# Fitting a helical minibinder to a four helix bundle

A protein surface that mixes charged and nonpolar side chains poses a chemical problem. A binder gains by covering the nonpolar groups, but any charge it shields from water needs a polar partner in return. The target here, a four helix bundle protein from a Gemmatimonadota bacterium, offers such a surface, with arginines and glutamates among aromatic and aliphatic residues.

Target sequence: MGVQSYRDLTVWNTAVQLTLEVYRITESFPQSERFGLTSQLRRAAVSVASNIAEGHARSTRGEYRHLLSIARGSAIEVEVQLFLAEQIGYVQSSTLVKARGHCTSVSRMITSLKRAL

The starting design is a minibinder of 86 residues: HDGDSPEDLLELLREVVEVEDEFKDLEQLKRAAQSDDPEVREALEALVAAQDDLDVAIARQKPLARLRRLLDRFRRAARRYRRATA

Backbone model:
Amino acid sequence: MGVQSYRDLTVWNTAVQLTLEVYRITESFPQSERFGLTSQLRRAAVSVASNIAEGHARSTRGEYRHLLSIARGSAIEVEVQLFLAEQIGYVQSSTLVKARGHCTSVSRMITSLKRAL
Amino acid sequence: HDGDSPEDLLELLREVVEVEDEFKDLEQLKRAAQSDDPEVREALEALVAAQDDLDVAIARQKPLARLRRLLDRFRRAARRYRRATA
């Protein structure tokens, strides 16, 4: 239960990788989205990893479960906004494969982690 | 990069998002881009340039030391912009 336990979580590391993928994907978005969809996607991705780490640092299981639920909501937001970006034509489906995989993995791992609490 | 940890990267990314959050109002940004005040326009241009440099460096996974320097530039540009539009 040391300071390093959330760093060892597969879910936390996957959320960091999701964030890096979101930065890579949104680099190609039109500049008109700089403070719109690009910003919203990056914020949602960062929120996933941030809430997992914050939840793990909390002193009660109830607080941890709550912050994990927020993290899962943020992962769903990333997934929805990547879908919208694809529908608008900013990005091709093939470019989203890794990010979508990370979203799915994070959501499943959060659900599993919450059940173990 | 041996000295770069995922948690330090995450903290940097959180800080970037916090700065970006200050600029969510698209109508304000449009007004700033069309301002008659050259300091407002120059501050916005500096903000956009600093953000672009940081975004590219993050996407290319540059070392944390470089990302920190670019974040410092972005923060300074954000402060300049806030002063110019206050």

Every verdict on binding comes from a computed assessment of a predicted structure, and nothing is measured. Each variant is made from the best design so far, and every substitution is in the binder.

## Nonpolar positions on helices 1 and 3

The binder bearing Leu13 to Val and Ile58 to Met is predicted to engage the target less tightly than the starting design does. One substitution shortens a side chain on helix 1, and the other makes one on helix 3 more flexible. Neither design can be placed reliably on the target, so contacts cannot explain the loss. Both substitutions are dropped.

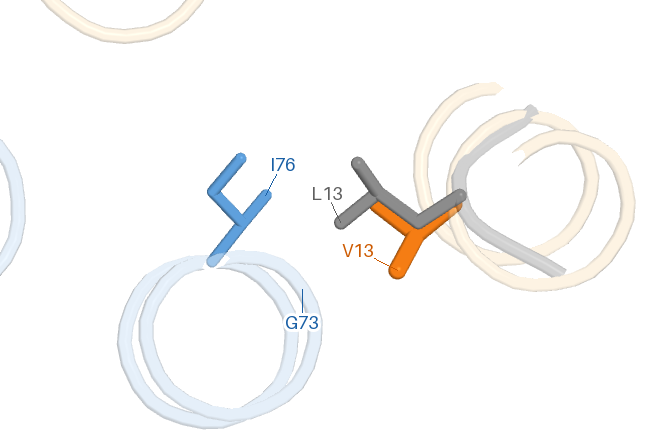
Leu13 to Val near target Gly73 and Ile76, with the old binder laid onto the new pose, the old side chain gray, the new one orange and target residues blue. These views use one predicted model apiece and draw its polar contacts as dashes; the text follows the consensus of the predictions, so the two can differ.

With Leu9 to Phe, the binder is expected to bind more weakly than the starting design. An aromatic ring at this helix 1 position leaves the binding mode uncertain, and the cause of the decline is unclear. Leu9 stays.

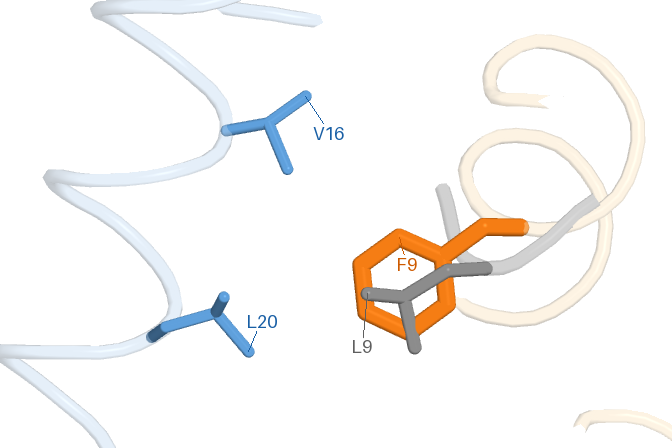
Leu9 to Phe, with target Val16 and Leu20.

## Helix 3 opposite target Tyr23 and Arg42

The sequence containing Asp55 to Ser is predicted to bind far more tightly, and it becomes the best design so far. The previously uncertain complex now has a well-defined arrangement, in which Ser55 on helix 3 rests against target Tyr23 and hydrogen bonds to target Arg42. Aspartate might seem the natural partner for arginine, but a small, neutral hydroxyl is probably easier to bury beside an aromatic ring.

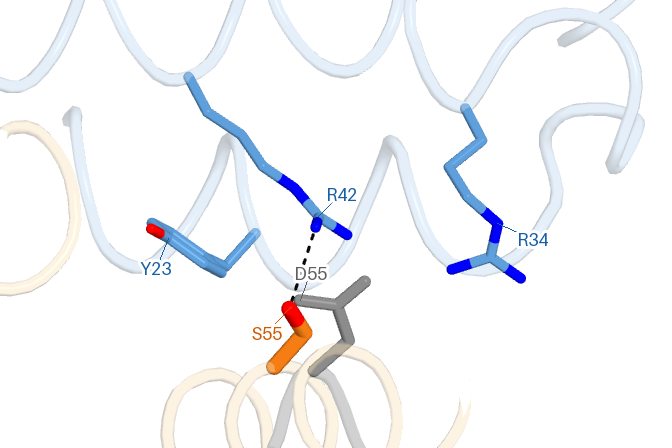
Asp55 to Ser, with target Tyr23, Arg34 and Arg42.

For Ser55 to Gln, the computed change in binding is a large decrease. The defined arrangement, with serine against target Tyr23 and Arg42, gives way to uncertainty again. Glutamine is neutral and can hydrogen bond, so removing the charge of aspartate is not enough. Both exceed serine in size, which suggests that space is limited here. Ser55 is kept.

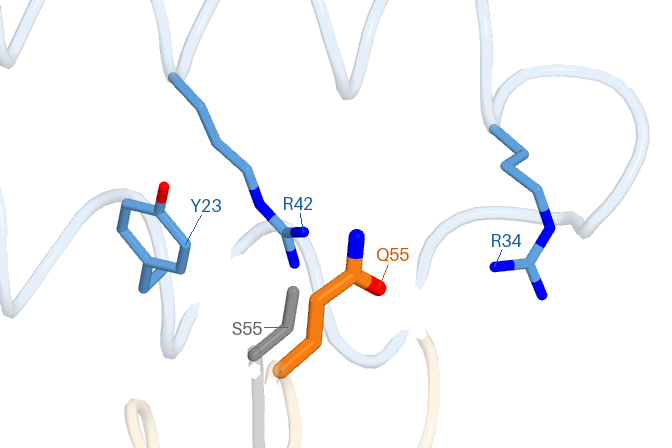
Ser55 to Gln, with target Tyr23, Arg34 and Arg42.

## Charged and nonpolar contacts across the binding face

Together, Glu7 to Gln and Arg60 to Gln weaken predicted binding, and neither is kept. On helix 1, residue 7 lies against target Trp12 in either form. On helix 3, Gln60 loses the salt bridge that Arg60 makes with target Glu27, and binder Ala59 also loses touch with that glutamate. The missing charge pair is a plausible cause, although neither substitution is tested alone.

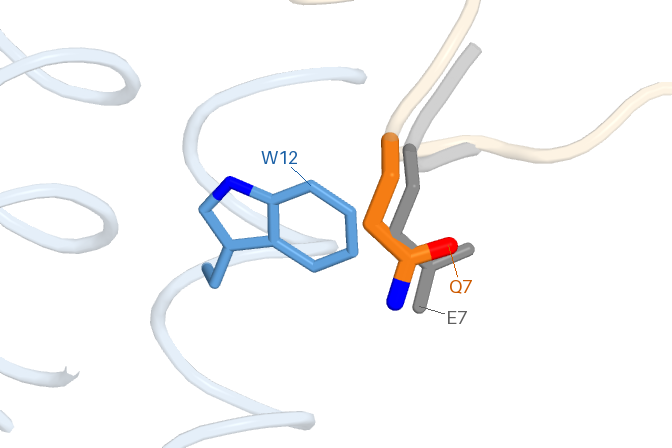
Glu7 to Gln, with target Trp12.

Relative to the best design so far, Leu29 to Phe gives a roughly equivalent binder in the model. Either side chain reaches from helix 2 to Phe35 in a target loop, so the ring appears to add little. Leu29 stays.

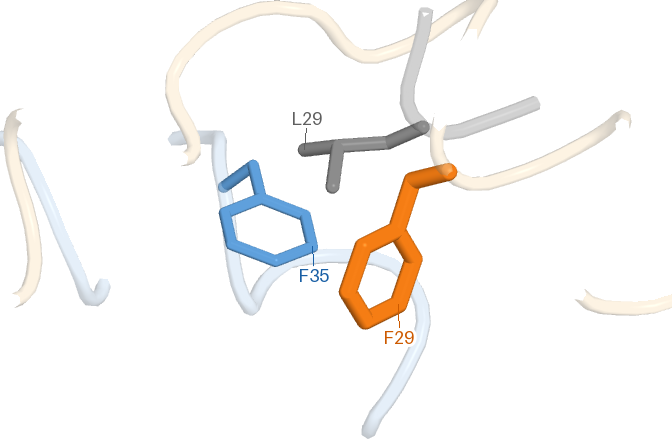
Leu29 to Phe, with target Phe35.

The binder bearing Val17 to Ile is expected to engage the target about as tightly as the best design so far. Both side chains on helix 1 touch target Arg43 and Val46. The extra carbon finds no new partner, and Val17 is retained.

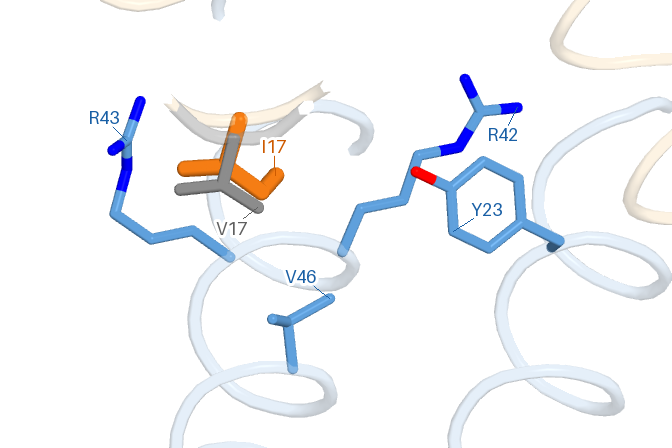
Val17 to Ile, with target Tyr23, Arg42, Arg43 and Val46.

With Asp52 to Asn, the binder is predicted to bind far more weakly. Asp52 on helix 3 forms a salt bridge with target Arg34, while asparagine still touches that arginine and hydrogen bonds to it. Because the two side chains are nearly the same size and shape, the comparison points to the negative charge as the important feature. Asp52 stays.

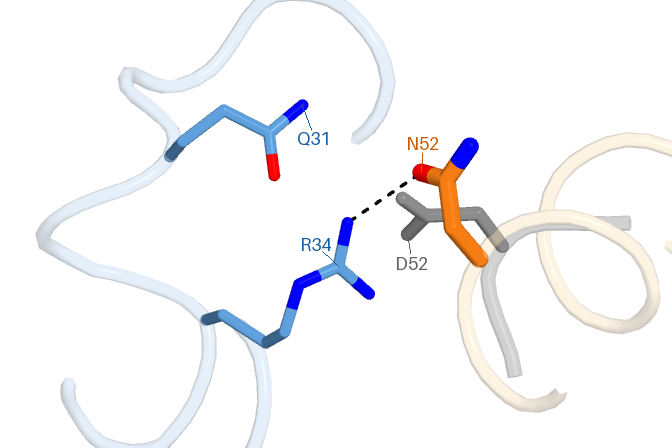
Asp52 to Asn, with target Gln31 and Arg34.

## Helix 1 near target Trp12

The sequence containing Leu10 to Phe binds more tightly in the model and is carried forward. Leucine touches target Trp12 and Ala49. Phenylalanine keeps both and also reaches target Tyr6, Ser50 and Ala53, so its broad ring probably fills this partly aromatic patch more completely. Elsewhere, binder Glu7 gains a salt bridge with target Arg7, while binder Leu13 loses contact with target Val46.

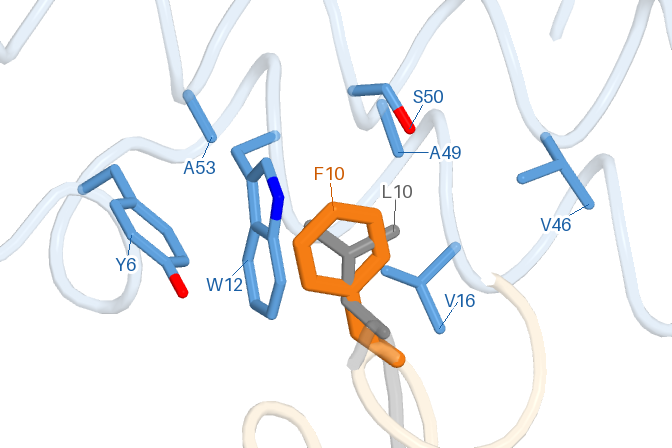
Leu10 to Phe, with target Tyr6, Trp12, Val16, Val46, Ala49, Ser50 and Ala53.

## Helix 3 from target Tyr23 to Phe35

For Ile58 to Met with Ala59 to Glu, the computed change in binding is a large decrease, and the pair is discarded. Beforehand, both binder residues lie against target Tyr23, and Ala59 also meets target Glu27. Afterward, the binder has no reliable placement. Glu59 may crowd the site and repel Glu27, but Met58 also appears in an earlier variant with weaker predicted binding, so either substitution could be responsible.

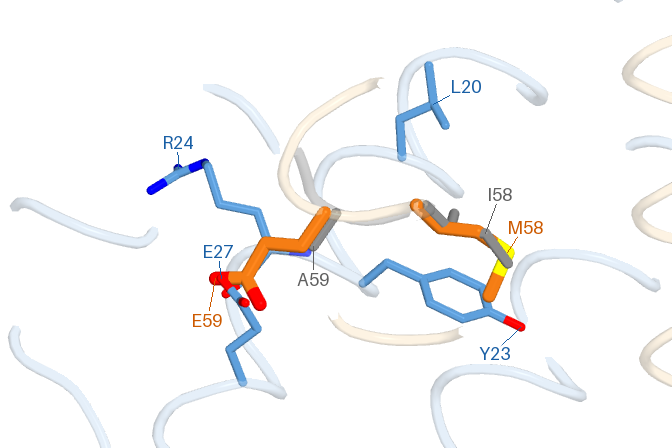
Ile58 to Met and Ala59 to Glu, with the variant laid onto the earlier design's pose near target Leu20, Tyr23, Arg24 and Glu27.

Together, Val48 to Tyr and Gln51 to His strengthen predicted binding, and both are carried forward. Val48 touches target Arg34, and Gln51 only grazes target Arg34 and Phe35, whereas each new ring lies against both. Flat rings suit the faces of guanidinium and phenyl groups, which may explain the gain, although the share of each substitution is unknown.

Other contacts shift too. Binder Glu20 and Phe23 now meet target Phe35, and binder Glu7 hydrogen bonds to target Tyr6. Binder Phe10 loses its contact with target Ala53, as binder Ser55 does with target Tyr23.

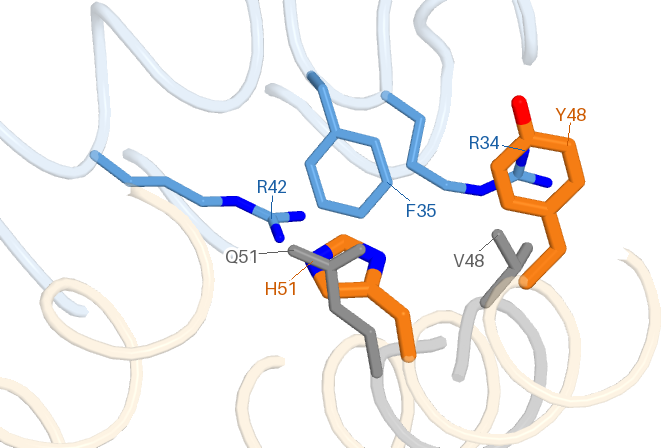
Val48 to Tyr and Gln51 to His, with target Arg34, Phe35 and Arg42.

## Along helices 1 and 2

Relative to the best design so far, Asp2 to Pro with Glu18 to Arg gives a binder of similar predicted affinity. Neither position 2, in a loop, nor position 18, on helix 1, holds a lasting contact before or after. The hydrogen bond from binder Glu7 to target Tyr6 disappears at little apparent cost. The pair is not adopted.

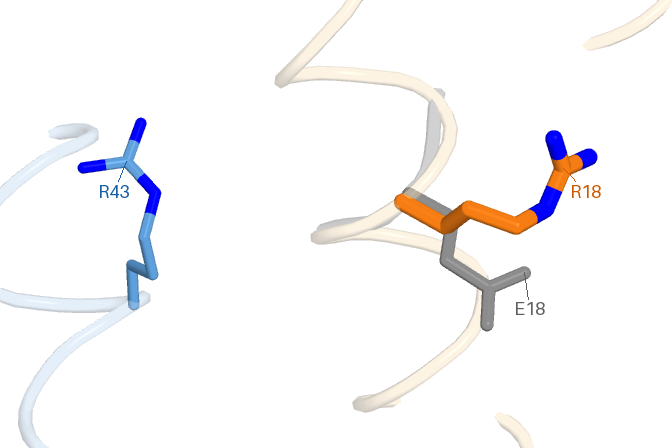
Glu18 to Arg, with target Arg43.

The binder bearing Gln28 to Ala is modelled as engaging the target about as tightly as the best design so far. This helix 2 position has no consistent target partner in either form, so trimming it probably removes little from the interface. Gln28 stays.

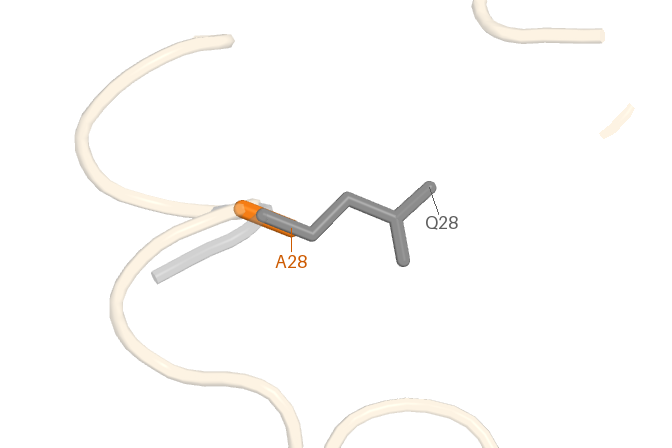
Gln28 to Ala, with no target residue close enough to be drawn.

With Arg14 to Ile, the binder is expected to bind about as strongly as before. Arginine on helix 1 brushes target Val46 and Ser50, and isoleucine brushes only Val46. Such glancing contacts seem to count for little, and Arg14 is retained.

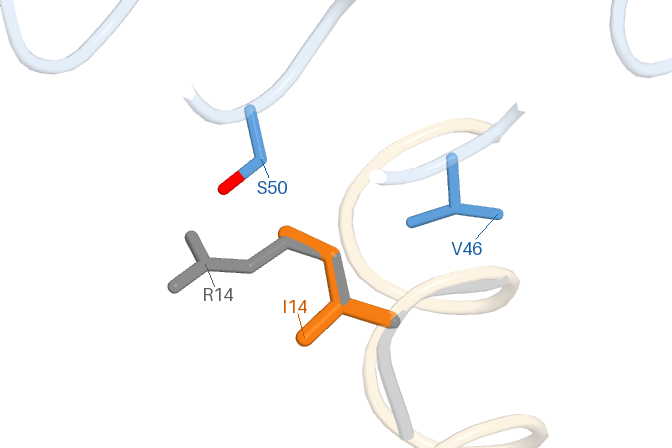
Arg14 to Ile, with target Val46 and Ser50.

The sequence containing Glu18 to Leu binds with essentially unchanged tightness in the model. Like glutamate and arginine at this position, leucine forms no persistent contact with the target, which may be why such different chemistries are tolerated. Glu18 stays.

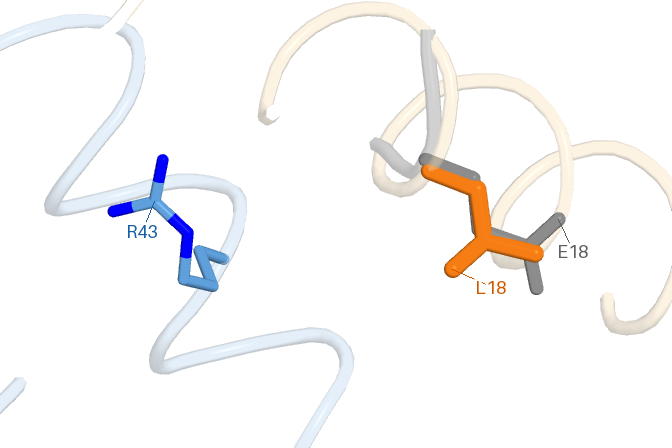
Glu18 to Leu, with target Arg43.

For Leu26 to Pro, the computed change in binding is negligible. Leucine on helix 2 touches target Phe35, and proline gives up that contact. The other binder residues around Phe35 may cover it well enough. The substitution is not carried forward.

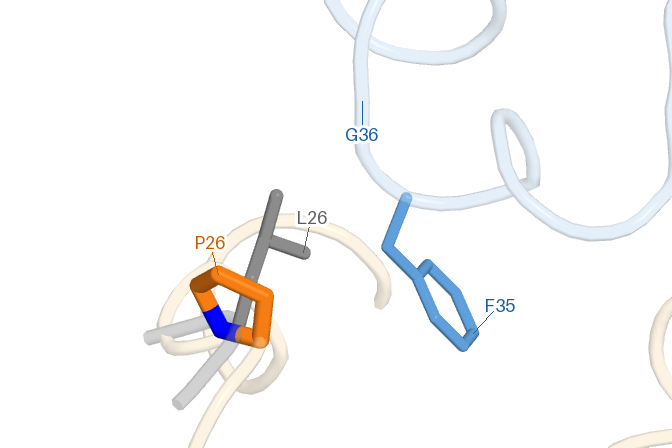
Leu26 to Pro, with target Phe35 and Gly36.

## The whole interface

The overall best design carries Leu10 to Phe, Val48 to Tyr, Gln51 to His and Asp55 to Ser. It is predicted to bind far better than the starting design, through a confidently modelled interface.

Final sequence: HDGDSPEDLFELLREVVEVEDEFKDLEQLKRAAQSDDPEVREALEALYAAHDDLSVAIARQKPLARLRRLLDRFRRAARRYRRATA

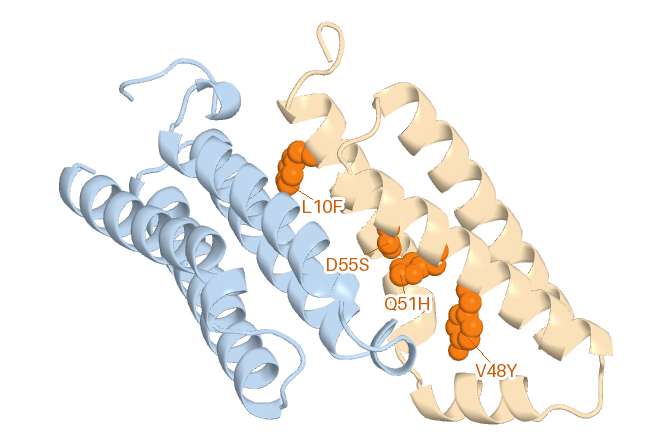
The final complex, with the target pale blue, the binder pale orange and the side chains that differ from the start as orange spheres.

The predictions favor aromatic side chains at two patches. Binder Phe10 covers target Trp12, Ala49 and Ser50, while binder Tyr48 and His51, tested only together, cover target Arg34 and Phe35. Aliphatic residues supply further packing, with binder Leu13, Ile58 and Ala59 around target Tyr23, and binder Val17 against target Arg43 and Val46.

Among polar positions, the clearest predicted preferences are a small serine at binder position 55, hydrogen bonded to target Arg42, and a negative charge at binder position 52, paired with target Arg34. Binder Arg60 opposite target Glu27 also appears worth keeping. In the final model, binder Glu7, Glu20 and Asp21 pair with target Arg7, Arg42 and Arg43 respectively, although no variant isolates these salt bridges.

The predictions disfavor Asp or Gln at binder position 55, Asn at 52 and, in the starting design at least, Phe at 9. They also disfavor Met58 combined with either Val13 or Glu59, and Gln7 combined with Gln60. The substitutions tried at binder positions 2, 14, 17, 18, 26, 28 and 29 make little predicted difference, so the favored priorities are to cover the aromatic patches, keep the charge at position 52 and keep position 55 small.